The target is a bacterial nucleotidyltransferase, possibly a single domain of the full protein.

Target sequence: MTPRTLSRDDILAELRRLKPELSRRYGVNRMALFGSFAKGEARPGSDIDVVVELDEPDLFALVHIKEELESALRCSVDIIPYTELMNGFLKARIQREAVYV

The binder is a nanobody, numbered sequentially along its chain rather than by an antibody scheme.

Starting design: QVQLVETGGGLVQAGGSLRLSCAASGNTSSIKMMGWYRQAPGKQRELVAAIKKDGDAWYADSVQGRFTISRDNAKNAVYLQMNSLTPEDTAVYFCNAHGIDISPGNKLKEYWGQGTQVTVSS

The predicted pose of the binder on its target:
Amino acid sequence: MTPRTLSRDDILAELRRLKPELSRRYGVNRMALFGSFAKGEARPGSDIDVVVELDEPDLFALVHIKEELESALRCSVDIIPYTELMNGFLKARIQREAVYV
Amino acid sequence: QVQLVETGGGLVQAGGSLRLSCAASGNTSSIKMMGWYRQAPGKQRELVAAIKKDGDAWYADSVQGRFTISRDNAKNAVYLQMNSLTPEDTAVYFCNAHGIDISPGNKLKEYWGQGTQVTVSS
Repeated sequence: MTPRTLSRDDILAELRRLKPELSRRYGVNRMALFGSFAKGEARPGSDIDVVVELDEPDLFALVHIKEELESALRCSVDIIPYTELMNGFLKARIQREAVYV
Repeated sequence: QVQLVETGGGLVQAGGSLRLSCAASGNTSSIKMMGWYRQAPGKQRELVAAIKKDGDAWYADSVQGRFTISRDNAKNAVYLQMNSLTPEDTAVYFCNAHGIDISPGNKLKEYWGQGTQVTVSS
């Protein structure tokens, strides 16, 4: 059996499908694909980077979101919390490179 | 660069109690939350309980009222008191820690222990 390799578009479709429920349960305001998968540079073993902005800071919620995304995508997911106080250089990269759903 | 070491697992009769301990070492200043996951054979790993540095705690519905998580910030340790155990609590229990690694990617980071077996016999 060959391990399934997710394309950028497959990941985006799953994120779009999941976002409404994650918003209701955990207060997700915005969610985006970021990093190597967003840029089309992913390699075997790459983690899926997902930017998450919550209505209110909530570390429990971030952990639950990570688990739900990993279960649905069947791939390791790194959560990048988007906050007003985050590094300005990183914030600019997210604005330029992230693909919002 | 964070190591988590679990102790306290073992075999116990139904209705009994166990206390799990986990100590964190290494670069622990980034840790914001510690907790416990468990994985029974053939099942997905599930979060059981978690506690933030400020003492705010979360519990899965299946253990609410029976399990208590606590932490000793001076020792960088977390404890799980498990009471009224049933065979359904049989699993490998993993200590887990989360933090935000601001440099360079602002990622939610997680660290895992190796796990300790808890077996509840009828």

The target's site has a helical face carrying Leu59, Phe60, Leu62, Val63, His64, Lys66 and Glu67. Alongside lie strand residues Asp49 and Asp78 to Pro81, with Met86 and Leu90 nearby. The binder meets it with its three variable loops, CDR1 to CDR3, and part of its framework.

All structures and binding outcomes here are computed predictions, not laboratory measurements. Each mutant is made from the best design so far, initially the starting design.

## Mutant 1: positions 50 and 56

Does changing alanine 50 and aspartate 56, both in CDR2, to serine give tighter binding than the starting design?

Prediction: No, about as tight.

Ser50 rests against the target's Phe60 as alanine did, while Ser56 largely loses aspartate's contact with that ring. Small polar side chains seem tolerated here, but neither is kept.

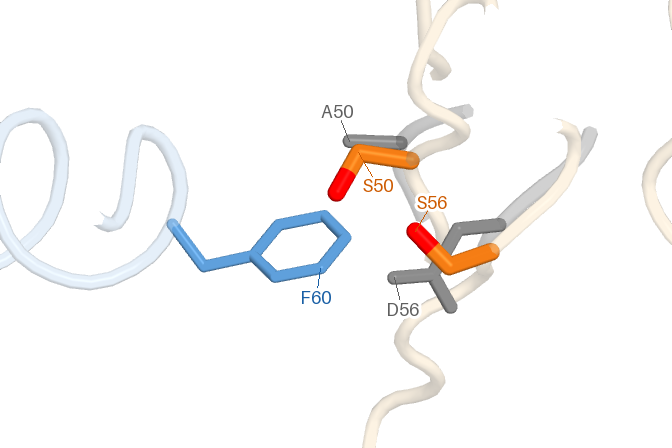
Alanine 50 and aspartate 56 to serine beside target Phe60, with old side chains gray, new ones orange and target residues blue. Dashes in these pictures mark polar contacts in a single prediction; only those that persist from model to model count as bonds in the text.

## Mutant 2: positions 32 and 106

With lysine 32 to arginine in CDR1 and asparagine 106 to phenylalanine in CDR3, is binding tighter or looser?

Prediction: Neither; it is about the same.

Arg32, like lysine, only grazes the target's Leu59. Asn106 hydrogen-bonds to the backbone of the target's Pro81 and touches Met86. Phenylalanine gives up that bond but covers Pro81, Leu85, Met86 and Leu90, possibly an even trade.

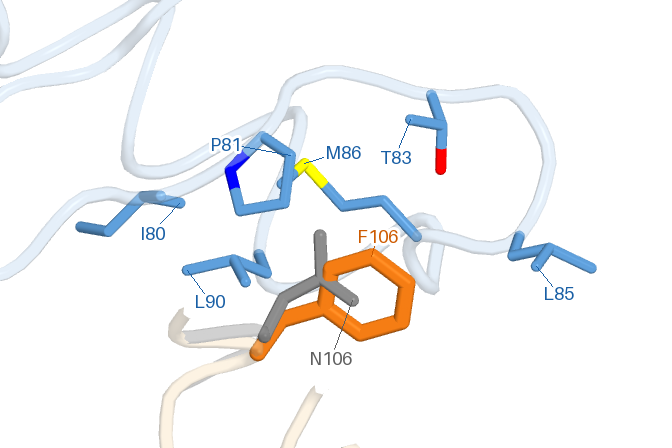
Asparagine 106 to phenylalanine near target Pro81, Leu85, Met86 and Leu90.

## Mutant 3: position 98

Is histidine 98 to tyrosine, in CDR3, worth keeping?

Prediction: Not especially; binding barely changes.

Either ring lies against the target's Val63, and tyrosine's hydroxyl finds no new partner.

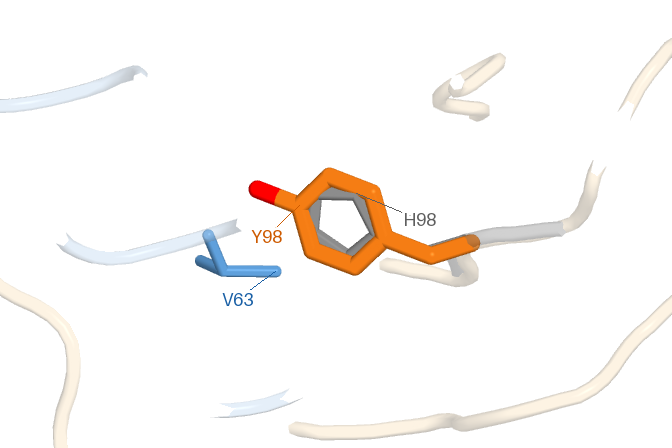
Histidine 98 to tyrosine beside target Val63.

## Mutant 4: positions 50 and 100

Does alanine 50 to tyrosine, with isoleucine 100 to threonine in CDR3, tighten binding?

Prediction: No, it binds far less tightly.

Tyr50 keeps contact with the target's Phe60 and adds a hydrogen bond to His64. However, Thr100 loses isoleucine's contact with the target's Pro81, and the binder's Asn106 lets go of Pro81 and Met86. The loosened CDR3 may be responsible, though this pair cannot separate the two changes.

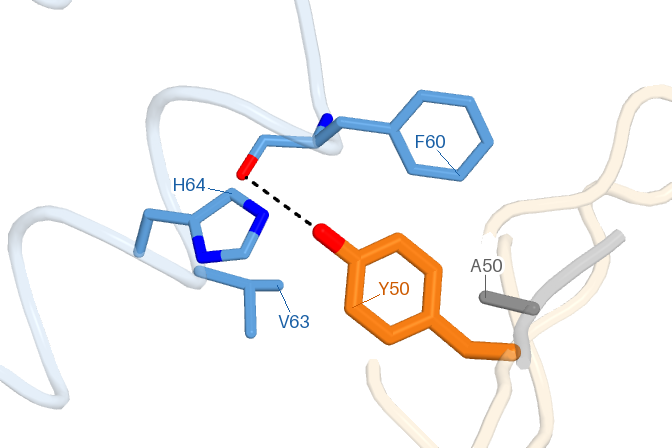
Alanine 50 to tyrosine near target Phe60, Val63 and His64.

## Mutant 5: positions 57 and 106

Which way does binding move with alanine 57 to phenylalanine in CDR2 and asparagine 106 to leucine?

Prediction: It becomes looser.

Phe57 hardly reaches the target's Phe60, just like alanine. Leu106 still touches the target's Met86 but cannot make asparagine's side-chain hydrogen bond, and it lacks the broad coverage that phenylalanine offered there. That may contribute to the decline.

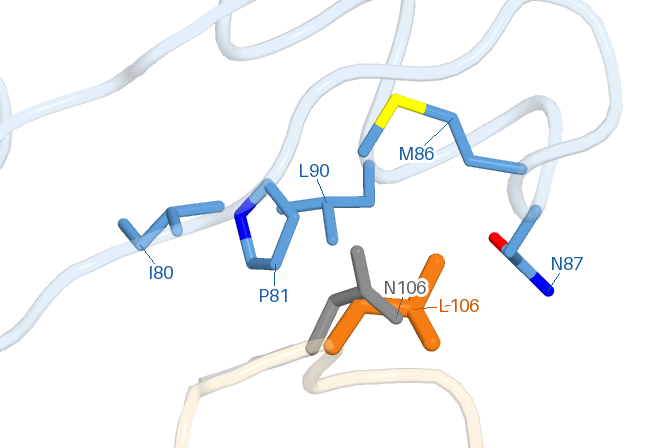
Asparagine 106 to leucine near target Pro81, Met86 and Leu90.

## Mutant 6: positions 33 and 98

Would methionine 33 to tyrosine in CDR1, with histidine 98 to isoleucine, be worth adopting?

Prediction: No, binding declines.

Flexible Met33 spans the target's Leu59, Phe60 and Val63, whereas tyrosine misses Val63. Ile98 reaches all three, but the binder's framework Tyr37 loses its hydrogen bond to the target's Glu67, and its Lys52 leaves Phe60. The new shapes may shift how the binder sits.

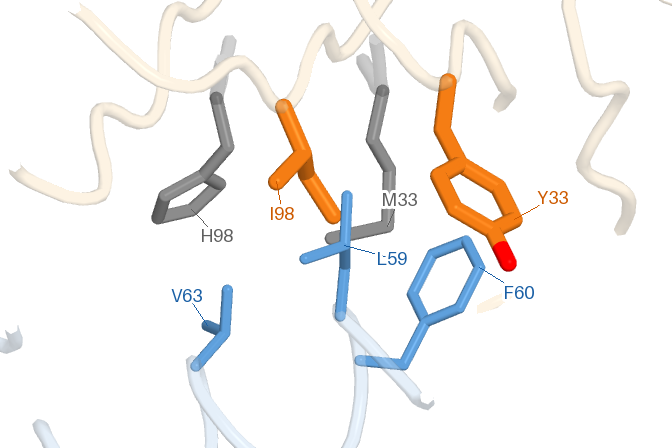
Methionine 33 to tyrosine and histidine 98 to isoleucine beside target Leu59, Phe60 and Val63.

## Mutant 7: positions 33 and 52

Does methionine 33 to tyrosine bind more tightly when paired with lysine 52 to glutamate in CDR2?

Prediction: No, far less tightly.

The mutant has no reliable modelled position on the target, so its contacts are unknown. Both original residues lean on the target's Phe60. A rigid ring at 33 and a negative charge near the target's Asp58 are plausible liabilities.

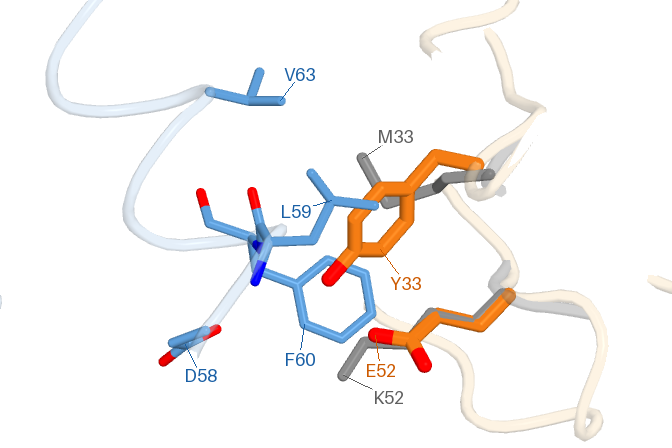
Methionine 33 to tyrosine and lysine 52 to glutamate, laid onto the earlier design's pose near target Asp58, Leu59, Phe60 and Val63.

## Mutant 8: positions 58 and 106

Do tryptophan 58 to asparagine in CDR2 and asparagine 106 to isoleucine make binding tighter or looser?

Prediction: Looser.

Trp58 touches the target's Phe60 and His64, but the shorter asparagine reaches only Phe60. Ile106 contacts the target's Met86 and Leu90 while forfeiting the hydrogen bond to Pro81. Either loss could matter.

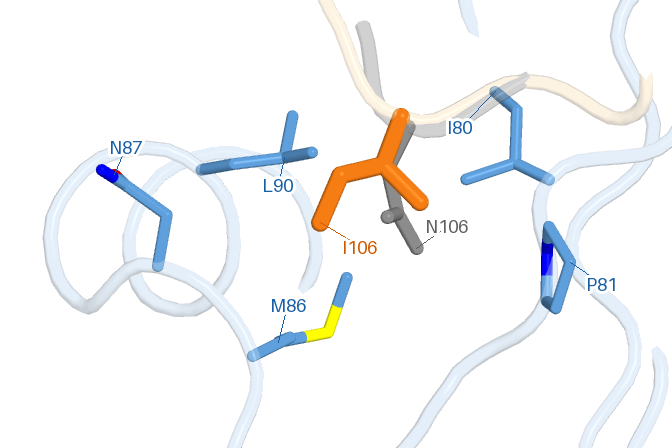
Asparagine 106 to isoleucine near target Pro81, Met86 and Leu90.

## Mutant 9: positions 33 and 56

Is there anything to gain from methionine 33 to leucine with aspartate 56 to tryptophan?

Prediction: No, binding weakens.

Leu33 keeps the target's Leu59 and Phe60 but, like tyrosine, misses Val63. Trp56 touches Phe60 as aspartate did, while the binder's Lys52 trades that ring for a salt bridge with the target's Asp58. Methionine's unbranched reach may matter, although it is not tested alone.

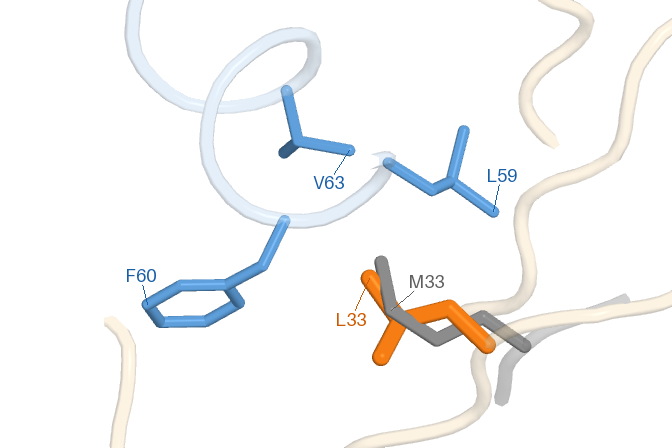
Methionine 33 to leucine beside target Leu59, Phe60 and Val63.

## Mutant 10: position 108

Does leucine 108 to isoleucine, in CDR3, strengthen binding?

Prediction: No, it binds less tightly.

Leu108 nestles among the target's Leu62, Val63 and Ile79, and its backbone hydrogen-bonds to that of Ile79. Isoleucine loses Val63 and the backbone bond, and the binder's Asn106 also loses its contacts. Branching closer to the backbone probably unsettles this stretch of loop.

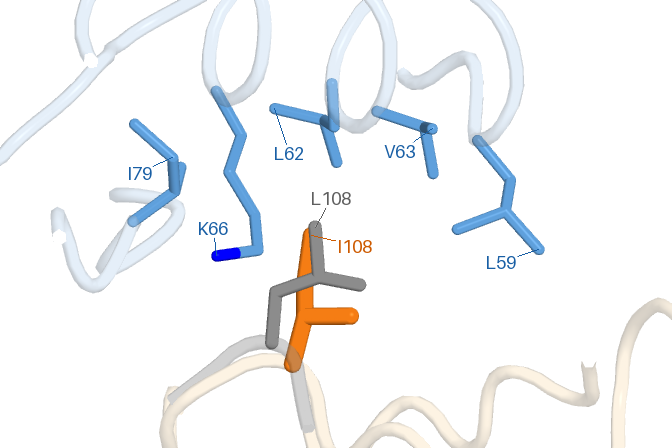
Leucine 108 to isoleucine among target Leu62, Val63 and Ile79.

## Mutant 11: position 58

Is binding tighter or looser with tryptophan 58 to glutamate?

Prediction: Tighter.

Glutamate preserves both of tryptophan's contacts, with the target's Phe60 and His64, and adds a hydrogen bond to His64. Its carboxylate is a natural partner for a histidine ring, which likely explains the gain. This mutant becomes the best design so far.

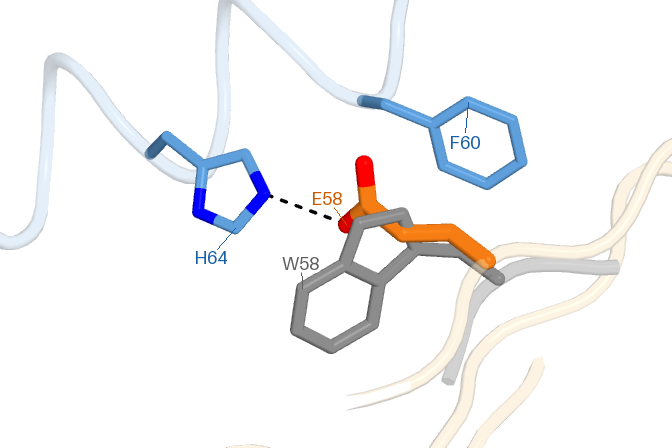
Tryptophan 58 to glutamate beside target Phe60 and His64.

## Mutant 12: position 52

With Glu58 in place, is lysine 52 to valine worth keeping?

Prediction: No, binding declines.

Both side chains touch the target's Phe60, so that contact does not explain the result. Valine lacks lysine's length and its positive charge, which may be useful near the target's Asp58.

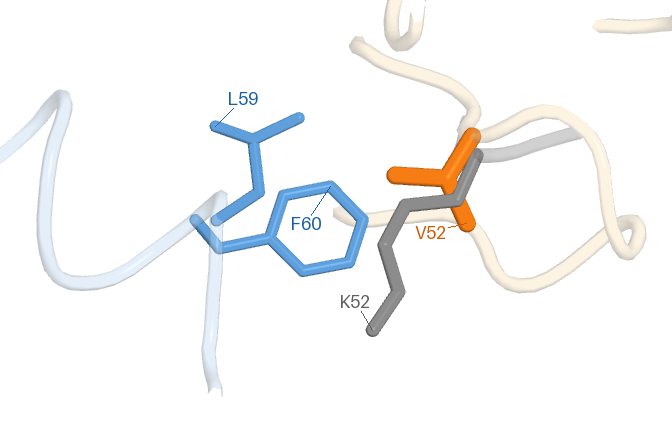
Lysine 52 to valine beside target Leu59 and Phe60.

## Mutant 13: position 100

Does isoleucine 100 to threonine, on its own, bind more tightly than the best design so far?

Prediction: No, far less tightly.

Isoleucine lies against the target's Pro81, while the smaller, more polar threonine makes no lasting contact. This nonpolar pairing appears important, and its loss could also account for much of mutant 4's decline.

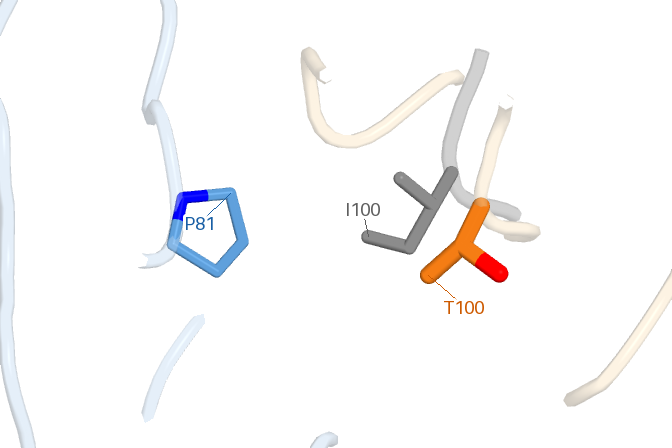
Isoleucine 100 to threonine beside target Pro81.

## Mutant 14: positions 102 and 105

How does binding respond to isoleucine 102 to arginine and glycine 105 to threonine, both in CDR3?

Prediction: It becomes tighter.

Position 102 has no stable target contact either way, and 105 only brushes the target's Ile80 and Leu90, so contacts do not explain the gain. Replacing glycine might stiffen the loop, and arginine may suit a solvent-facing spot, but neither is tested alone. Both join Glu58 in the best design so far.

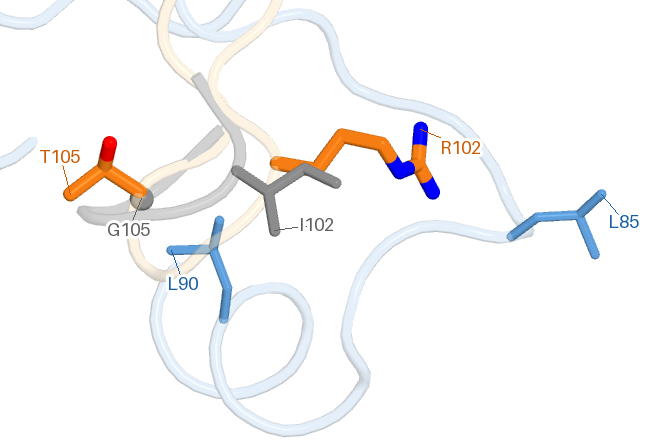
Glycine 105 to threonine and isoleucine 102 to arginine, shown with target Leu85 and Leu90.

## Mutant 15: positions 56 and 57

Would aspartate 56 to serine and alanine 57 to threonine be useful additions?

Prediction: Not especially; binding stays about level.

Before and after, both positions only skim the target's Phe60, suggesting that they sit at the rim of the interface.

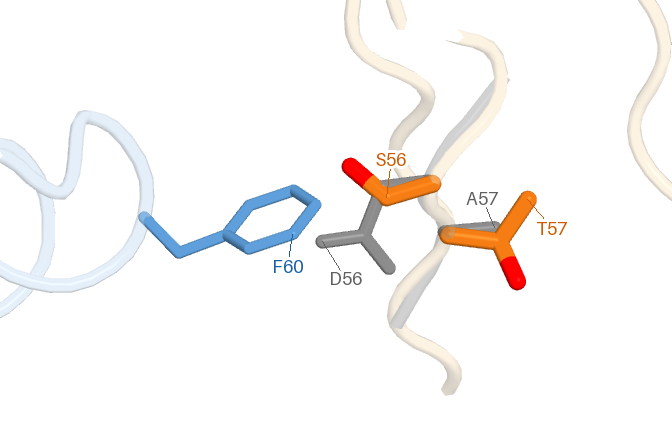
Aspartate 56 to serine and alanine 57 to threonine near target Phe60.

## Mutant 16: position 52

Does lysine 52 to valine tighten binding now that Arg102 and Thr105 are present?

Prediction: No, it binds less tightly.

Valine again retains the contact with the target's Phe60. The same result in two backgrounds suggests that lysine supplies something beyond touching the ring.

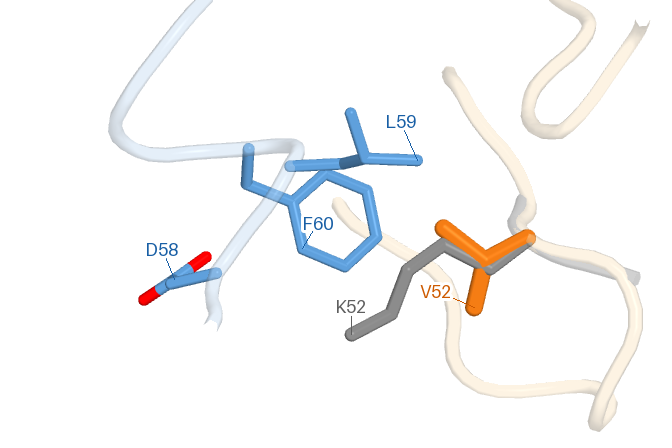
Lysine 52 to valine near target Asp58, Leu59 and Phe60.

## Mutant 17: position 57

Does alanine 57 to threonine alone tighten or loosen binding?

Prediction: Neither; it binds about as well.

Threonine, like alanine, scarcely meets the target's Phe60. The binder's neighbouring Asp56 settles against that ring, with no evident benefit.

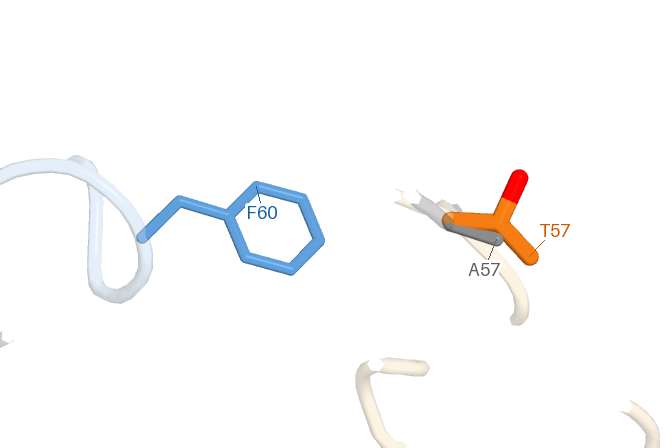
Alanine 57 to threonine near target Phe60.

## Mutant 18: position 58

Should glutamate 58 to histidine be adopted?

Prediction: No, binding declines.

Histidine still touches the target's Phe60 but loses both the packing and the hydrogen bond with His64. This supports the idea that glutamate earns its place through His64.

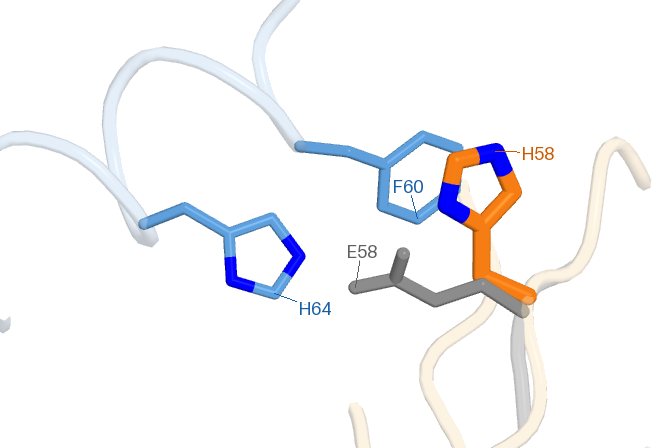
Glutamate 58 to histidine beside target Phe60 and His64.

## Mutant 19: positions 58 and 108

Does glutamate 58 to lysine, with leucine 108 to phenylalanine, improve on the best design so far?

Prediction: No, it binds far less tightly.

Lys58 still hydrogen-bonds to the target's His64, but reverses the charge and no longer packs against it. Phe108 keeps leucine's contacts and adds the target's Pro81. Meanwhile, the binder's Ile100 loses Pro81, its Met33 loses Val63, and its Glu110 loses a salt bridge to the target's Lys66. The bulky ring may crowd out its neighbours, though either change could be responsible.

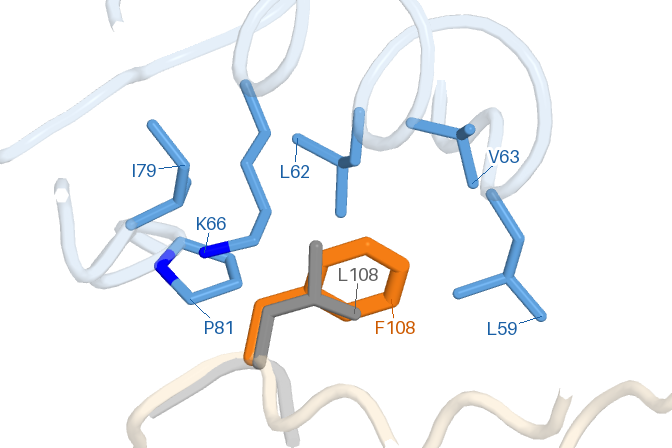
Leucine 108 to phenylalanine among target Leu62, Val63, Ile79 and Pro81.

## What this target wants

The best design overall is mutant 14, carrying tryptophan 58 to glutamate, isoleucine 102 to arginine and glycine 105 to threonine. It is predicted to bind far more tightly than the starting design, with a confidently modelled interface.

Final design: QVQLVETGGGLVQAGGSLRLSCAASGNTSSIKMMGWYRQAPGKQRELVAAIKKDGDAEYADSVQGRFTISRDNAKNAVYLQMNSLTPEDTAVYFCNAHGIDRSPTNKLKEYWGQGTQVTVSS

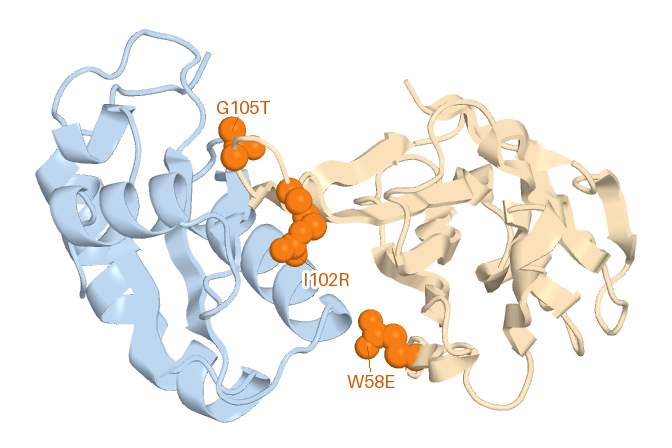
The final complex, with the target pale blue, the binder pale orange and side chains that differ from the start as orange spheres.

On the helical face, the predictions favor glutamate at binder position 58 to engage the target's His64, and lysine at 52 beside Phe60. Flexible methionine at 33 seems to suit the target's Leu59, Phe60 and Val63, though it is only ever changed in pairs.

Along the strand, they favor nonpolar isoleucine at 100 against the target's Pro81 and leucine at 108 against Leu62, Val63 and Ile79. Asn106 supplies a hydrogen bond to the target's backbone, for which phenylalanine's broad packing may substitute. Arg102 and Thr105 are favored together, for uncertain reasons.

The final design also retains polar links from binder to target: Tyr37 to Glu67, Lys107 to Asp49 and Asp78, and Glu110 to Lys66. These binder residues are never changed, so their importance is untested.

Small substitutions at 50, 56 and 57, or tyrosine at 98, make little predicted difference. The predictions argue against threonine at 100, isoleucine at 108, valine at 52 and histidine at 58. They also counsel caution with bulky side chains that add contacts while their neighbours lose them.